Student: The target is the ribosome hibernation promoting factor from Planctomycetota: MQVTITGRHVNVTNHVEGYARERAEKLPHYLDTISRVEVTIDREGNDYTCEYHVHAEGHDVFVAKAHDRDLTACIDLVHDKVVRQLNDWKSRIRDNHH

The starting nanobody, numbered sequentially, is: EVQLVESGGGLVQPGGSLRLSCAASGSLFNVVYEAWYRQAPGKGRELVAGITSAGIINYADSVKGRFTISRDNAKNTLYLQMNSLRPEDTAVYYCAFILLDDDGDRPTKYWGQGTLVTVSS

In silico complex, binder last:
Amino acid sequence: MQVTITGRHVNVTNHVEGYARERAEKLPHYLDTISRVEVTIDREGNDYTCEYHVHAEGHDVFVAKAHDRDLTACIDLVHDKVVRQLNDWKSRIRDNHH
Amino acid sequence: EVQLVESGGGLVQPGGSLRLSCAASGSLFNVVYEAWYRQAPGKGRELVAGITSAGIINYADSVKGRFTISRDNAKNTLYLQMNSLRPEDTAVYYCAFILLDDDGDRPTKYWGQGTLVTVSS
């Protein structure tokens, strides 16, 4: 699984990159066909925005976005949104195998 | 609400070039991803190239260095320049746009009807 973290208008420190990467690397526990996660961190004024693009084989891309004044909280918010999308998608697959 | 129309497909010899276009219309608010996919006969759909709202571009390994994705925001048009075409590039090519709701929770993906590219001598 490839993880890419990109900063726009923000300097992404090694600590922030490591945190975002650690969260992204947990996503395969929810869907094991995930091949690539792209994380974009941007800053506008006092707020950070975090956007996840999660690519899985045989599936559409999962996309979510969050904002927060605290960058770590922003990463947590967007991660949780993606996890909800993955769980919802898994539920649809289980229903269709009935 | 969103309509995507691909054009520019056709028959071309190996080594040739084609430029695909995807004209988008409708309610184009909060577009977060614009991409080209392709589907060869008997195979699943695969991502060819995509570009994020922030301008971050990715390519499938099989097309890197040969294909170039670009967009014209004034025309709401997505392009794929395909050079050095090979028979394995033969497929129906689809453009796709992903829009997010205001909260950033729910993506909606729109597809075009596809344009056929055939690479054959």

Tutor: All structures and binding outcomes here are computed, not measured.

Student: The first mutant changes nanobody Tyr33 to Arg and Asp105 to Tyr. Tyr33, in CDR1, lies against target His53, His55 and Val61, while Asp105, in CDR3, forms a salt bridge with target Lys81. Would it bind less well than the start?

Tutor: Yes, far less well, by prediction. No reliable complex emerges. Adding charge beside the histidines or losing the salt bridge could be responsible.

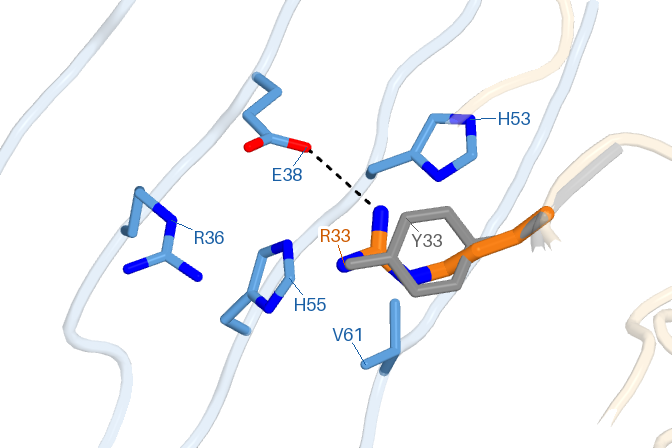
Tyr33 to Arg near target His53, His55 and Val61, with the old side chain gray, the new one orange and target residues blue. The close-ups each come from a single predicted structure, whose polar contacts are dashed; the text follows the consensus of the predictions, so the two can differ.

Student: Both Val32 and Ile98 touch target Val63, and Val32 also meets Glu51. Is changing Val32 to Phe and Ile98 to Met worth pursuing?

Tutor: No, predicted binding is much worse, and the placement is uncertain. A rigid ring or a longer chain may fit poorly around Val63.

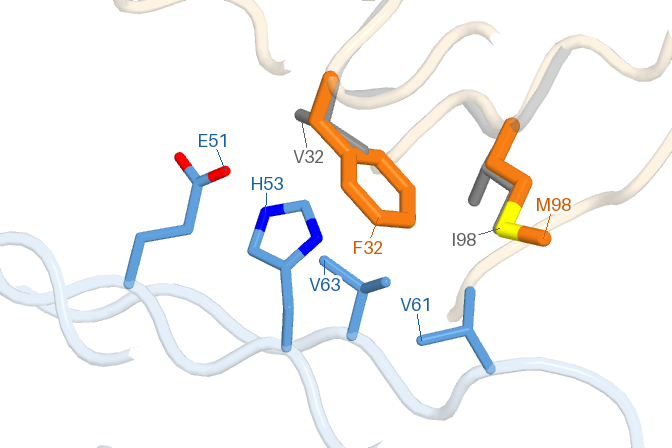
Val32 to Phe and Ile98 to Met near target Glu51 and Val63, overlaid on the starting pose.

Student: Next come Ala54 to Ser, in CDR2 against target Arg8, and Pro107 to Asn, against target Gln85. Does binding go down?

Tutor: Yes, it is predicted to drop sharply, with no dependable pose. Proline restricts the backbone, so replacing it may loosen CDR3, though the serine could also matter.

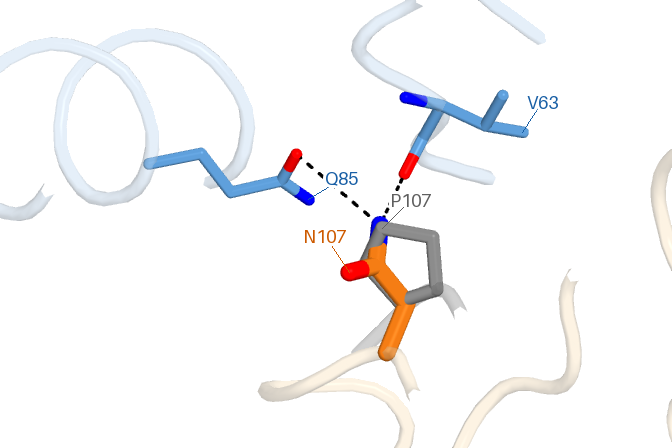
Pro107 to Asn near target Val63 and Gln85.

Student: How does Tyr33 to Asp with Pro107 to Ala stack up? These again face the target's histidines and Gln85.

Tutor: Far behind the start in the predictions, without a convincing complex. Aspartate is costly to shield from water, and the proline is gone again, so either could explain it.

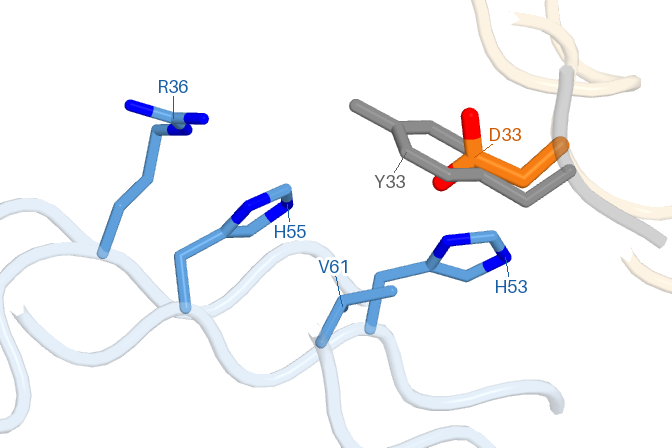
Tyr33 to Asp near target His53, His55 and Val61.

Student: Ala54 touches target Arg8, and Ile56 only grazes Thr6 and Thr40. Would Ala54 to Trp with Ile56 to Lys bind less well?

Tutor: No, it is predicted to bind better, and becomes the parent for what follows. Trp54 spreads over target Arg8, Thr40, Glu51 and His53, and Lys56 makes a salt bridge with Glu38, though Val32 loses touch with Glu51. Broader coverage of the target's strands and the charge pairing may both help.

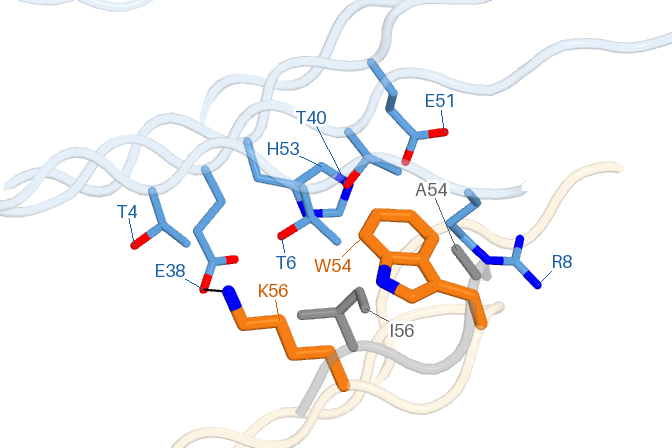
Ala54 to Trp and Ile56 to Lys near target Arg8, Glu38, Thr40, Glu51 and His53.

Student: Is it worth changing those same residues, Trp54 to Gln over the Arg8 patch and Lys56 to Ala beside Glu38?

Tutor: No, computed binding is much worse. Gln54 only brushes Arg8, and Ala56 makes no lasting contact. That suggests the pair matters, without separating their contributions.

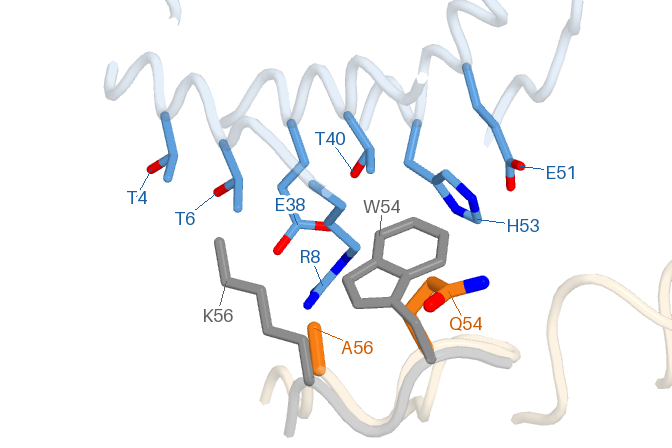
Trp54 to Gln and Lys56 to Ala near target Arg8, Glu38, Thr40 and Glu51.

Student: Val32 rests on target Val63, and Asp105 pairs with Lys81 while its backbone bonds to Gln85. After Val32 to Arg and Asp105 to Glu, does binding fall?

Tutor: No, it is predicted to rise, so both mutations carry forward. Arg32 keeps Val63 and gains a salt bridge with Glu51, despite the target's positive Lys65 nearby. Glu105 still touches Lys81 but pairs with Arg84, and framework Tyr37 gains a hydrogen bond to the backbone of target His59. The longer side chains probably reach opposite charges more easily.

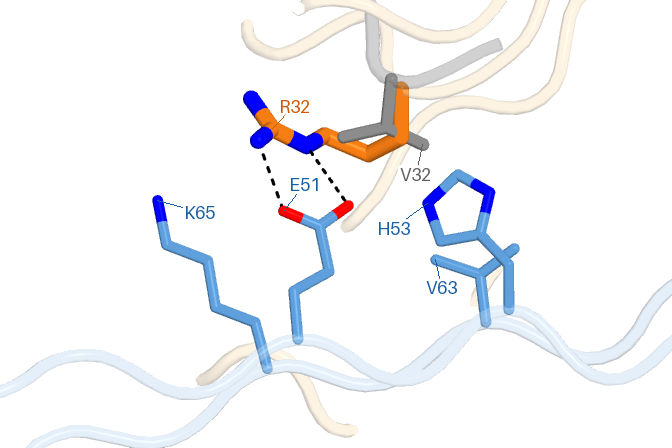
Val32 to Arg near target Glu51, Val63 and Lys65.

Student: In CDR2, Thr52 touches target His53 and Asn58 touches Arg36. How does Thr52 to Lys with Asn58 to Pro compare with the parent?

Tutor: Far behind, by prediction, with no trustworthy pose. Lysine may be too long for that spot, or proline may distort the backbone.

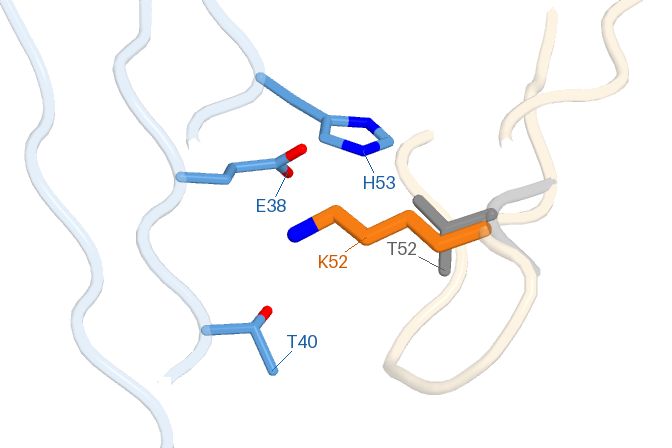
Thr52 to Lys near target Glu38, Thr40 and His53.

Student: Leu100 covers target Val63, Ala64 and Lys65, and Pro107 meets Gln85. Would Leu100 to Ala with Pro107 to Leu weaken binding?

Tutor: Yes, greatly, in a prediction that leaves the pose unsettled. Alanine offers much less hydrophobic surface, and the loop again loses a possible brace.

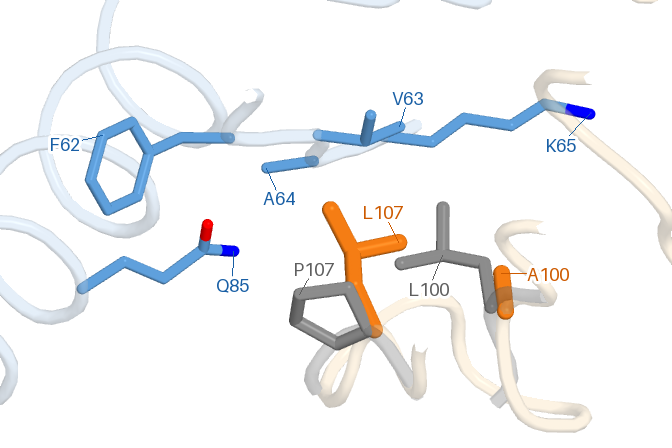
Leu100 to Ala and Pro107 to Leu near target Val63, Ala64, Lys65 and Gln85, overlaid on the parent's pose.

Student: Is Tyr33 to His with Leu100 to Ile promising? Tyr33 touches target His53 and His55, and Leu100 the stretch from Val63 to Lys65.

Tutor: No, expected binding is far worse, and no clear complex forms. Histidine may be too polar here, or isoleucine's branch near the backbone may spoil the fit.

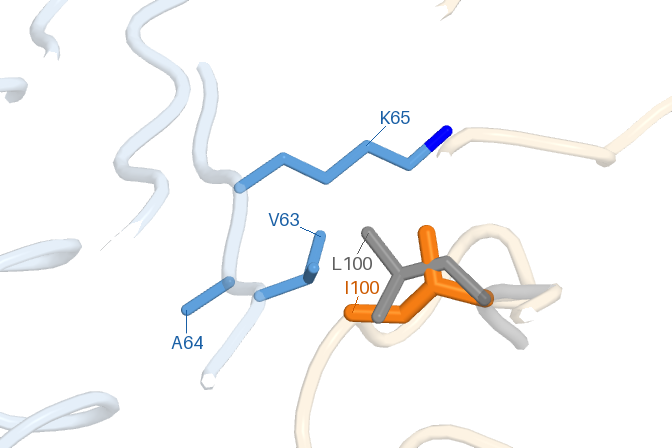
Leu100 to Ile near target Val63, Ala64 and Lys65.

Student: Trp54 covers the Arg8 patch, and Lys56 pairs with target Glu38. Does binding drop after Trp54 to Tyr and Lys56 to Arg?

Tutor: Yes, predicted binding drops, though the complex holds. Tyr54 hydrogen-bonds to Glu51 but loses His53. Arg56 bonds to Thr6 and touches Glu38 without a salt bridge. Nanobody Lys109 and Trp111 also lose contact with target His59. The new hydrogen bonds apparently don't make up for the losses.

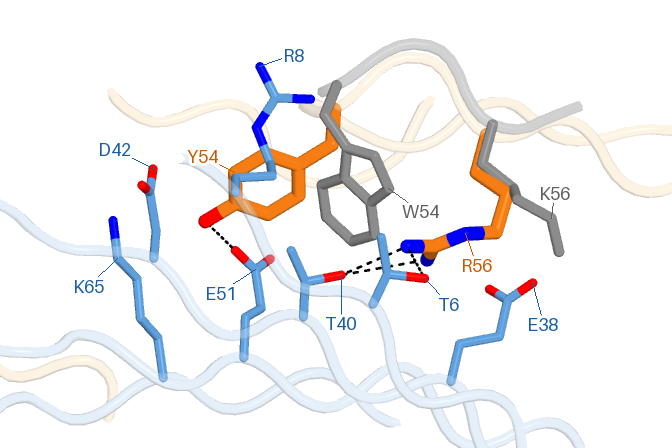
Trp54 to Tyr and Lys56 to Arg near target Thr6, Arg8, Glu38 and Glu51.

Student: How does Arg32 to Asn with Pro107 to Ser fare? Arg32 pairs with target Glu51, and Pro107 touches Gln85.

Tutor: It is predicted far behind the parent, with no reliable placement. Asparagine cannot form that salt bridge. Every Pro107 replacement so far has fared badly, but always alongside another mutation.

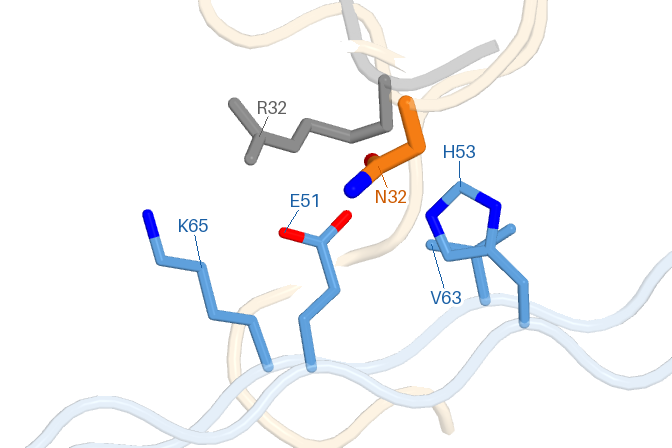
Arg32 to Asn near target Glu51, Val63 and Lys65, overlaid on the parent's pose.

Student: Gly104 makes a backbone-to-backbone hydrogen bond with target Lys65. Would Gly104 to Lys, with Tyr33 to His beside the target's histidines, bind less well?

Tutor: Yes, much less well in the modelling, which finds no convincing pose. The loop may need glycine's flexibility, and Lys65 could repel another lysine. However, His33 is in both this mutant and an earlier poor one.

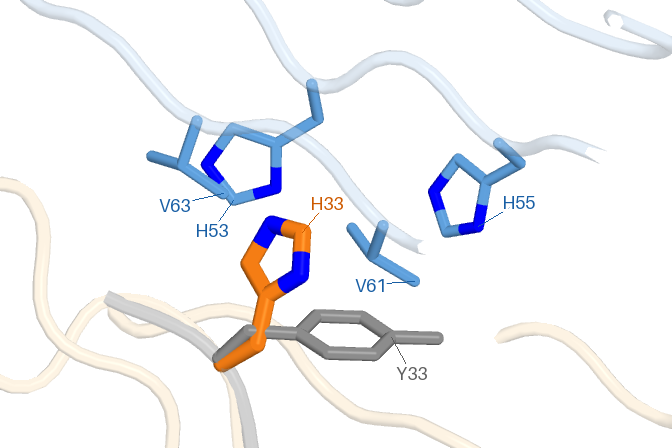
Tyr33 to His near target His53, His55 and Val61, overlaid on the parent's pose.

Student: Is Tyr33 to Leu with Asn58 to Trp worth pursuing? Tyr33 lies on target His53 and His55, and Asn58 on Arg36.

Tutor: Yes, it is predicted to bind better, and becomes the parent. Leu33 only skims His53, His55 and Val61, while Trp58 lies against Arg36. Tryptophan's broad ring suits arginine and may supply the gain, though neither mutation appears alone. Position 33 evidently needn't be aromatic.

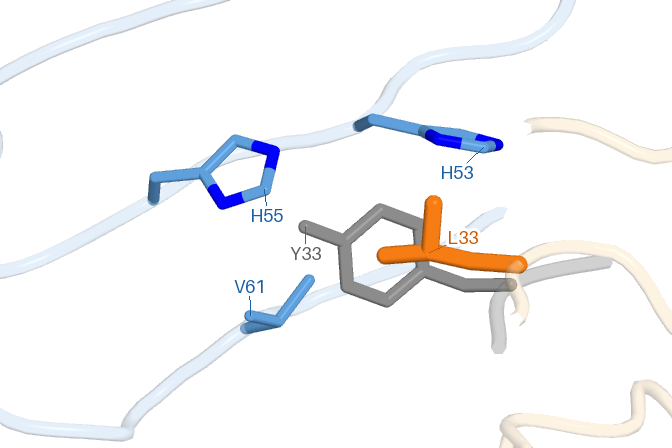
Tyr33 to Leu near target His53, His55 and Val61.

Student: Arg32 and Glu105 form salt bridges with target Glu51 and Arg84. Does binding decline after Arg32 to Lys and Glu105 to Leu?

Tutor: Yes, steeply, by prediction, and the pose becomes uncertain. Leucine cannot pair with Arg84, which seems the simplest explanation, but lysine may also be an imperfect substitute for arginine.

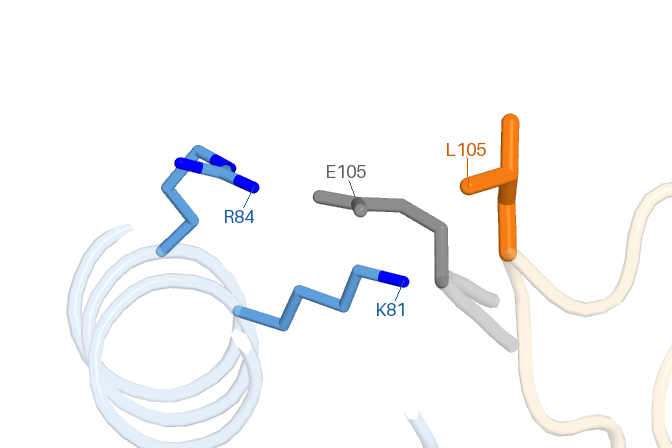
Glu105 to Leu near target Lys81 and Arg84, overlaid on the parent's pose.

Student: Ile98 touches target Val61 and Val63, while Leu99 has no consistent contact. How does Ile98 to Leu with Leu99 to Phe stack up?

Tutor: Behind the parent in predicted binding. Leu98 keeps only Val63, and Phe99 still makes no regular contact. Nanobody Tyr37, Leu47 and Trp58 gain contacts with target Asp60, Val61 and His55 respectively, but Tyr37 and Lys109 lose contacts with His59. The nanobody may have shifted into a poorer fit.

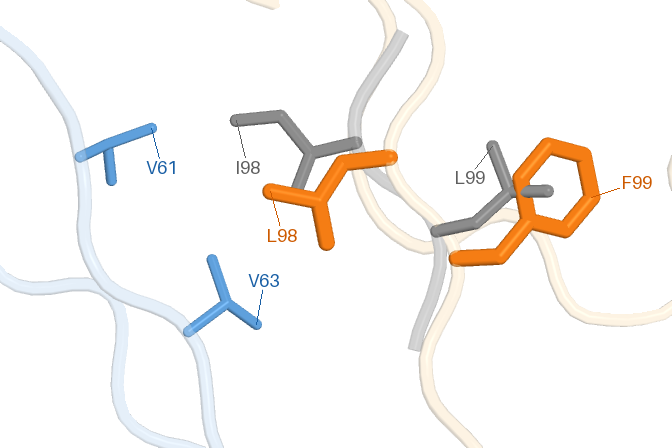
Ile98 to Leu and Leu99 to Phe near target Val61 and Val63.

Student: Which design is best overall?

Tutor: The one carrying Arg32, Leu33, Trp54, Lys56, Trp58 and Glu105, predicted to bind far better than the start, with a confidently modelled interface: EVQLVESGGGLVQPGGSLRLSCAASGSLFNVRLEAWYRQAPGKGRELVAGITSWGKIWYADSVKGRFTISRDNAKNTLYLQMNSLRPEDTAVYYCAFILLDDDGERPTKYWGQGTLVTVSS

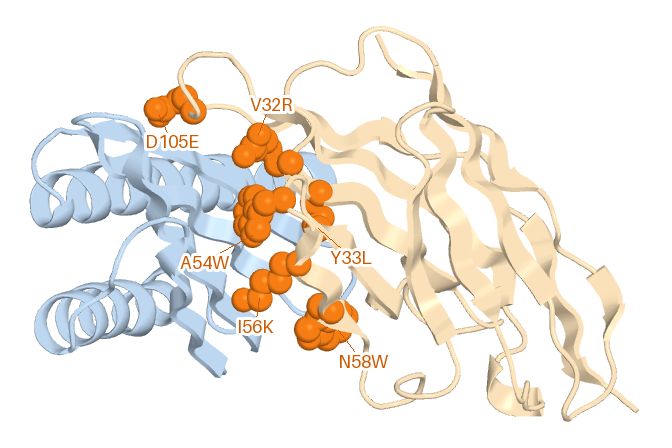
The whole final complex, with the target pale blue, the nanobody pale orange and side chains that differ from the start as orange spheres.

Student: What does this target want from a binder?

Tutor: The predictions favor broad aromatic side chains on its strands: Trp54 over target Arg8, Thr40 and Glu51, and Trp58 on Arg36. They favor long, complementary charges, with Arg32 facing Glu51 and Glu105 facing Arg84. Lys56 stays too, although in the final complex it hydrogen-bonds to Thr6 instead of pairing with Glu38.

Hydrophobic Ile98 and Leu100 cover the area around target Val63. Nanobody Asp103, Gly104 and Glu105 provide backbone hydrogen bonds to Lys81, Lys65 and Gln85, while Tyr37, Arg45, Lys109 and Trp111 gather around target His59.

The predictions argue against charged residues or histidine at nanobody position 33, shrinking 54 and 56, losing the acid at 105, and replacing Ile98, Leu100, Gly104 or Pro107. Since every mutant changes two residues, these preferences are inferred from pairs.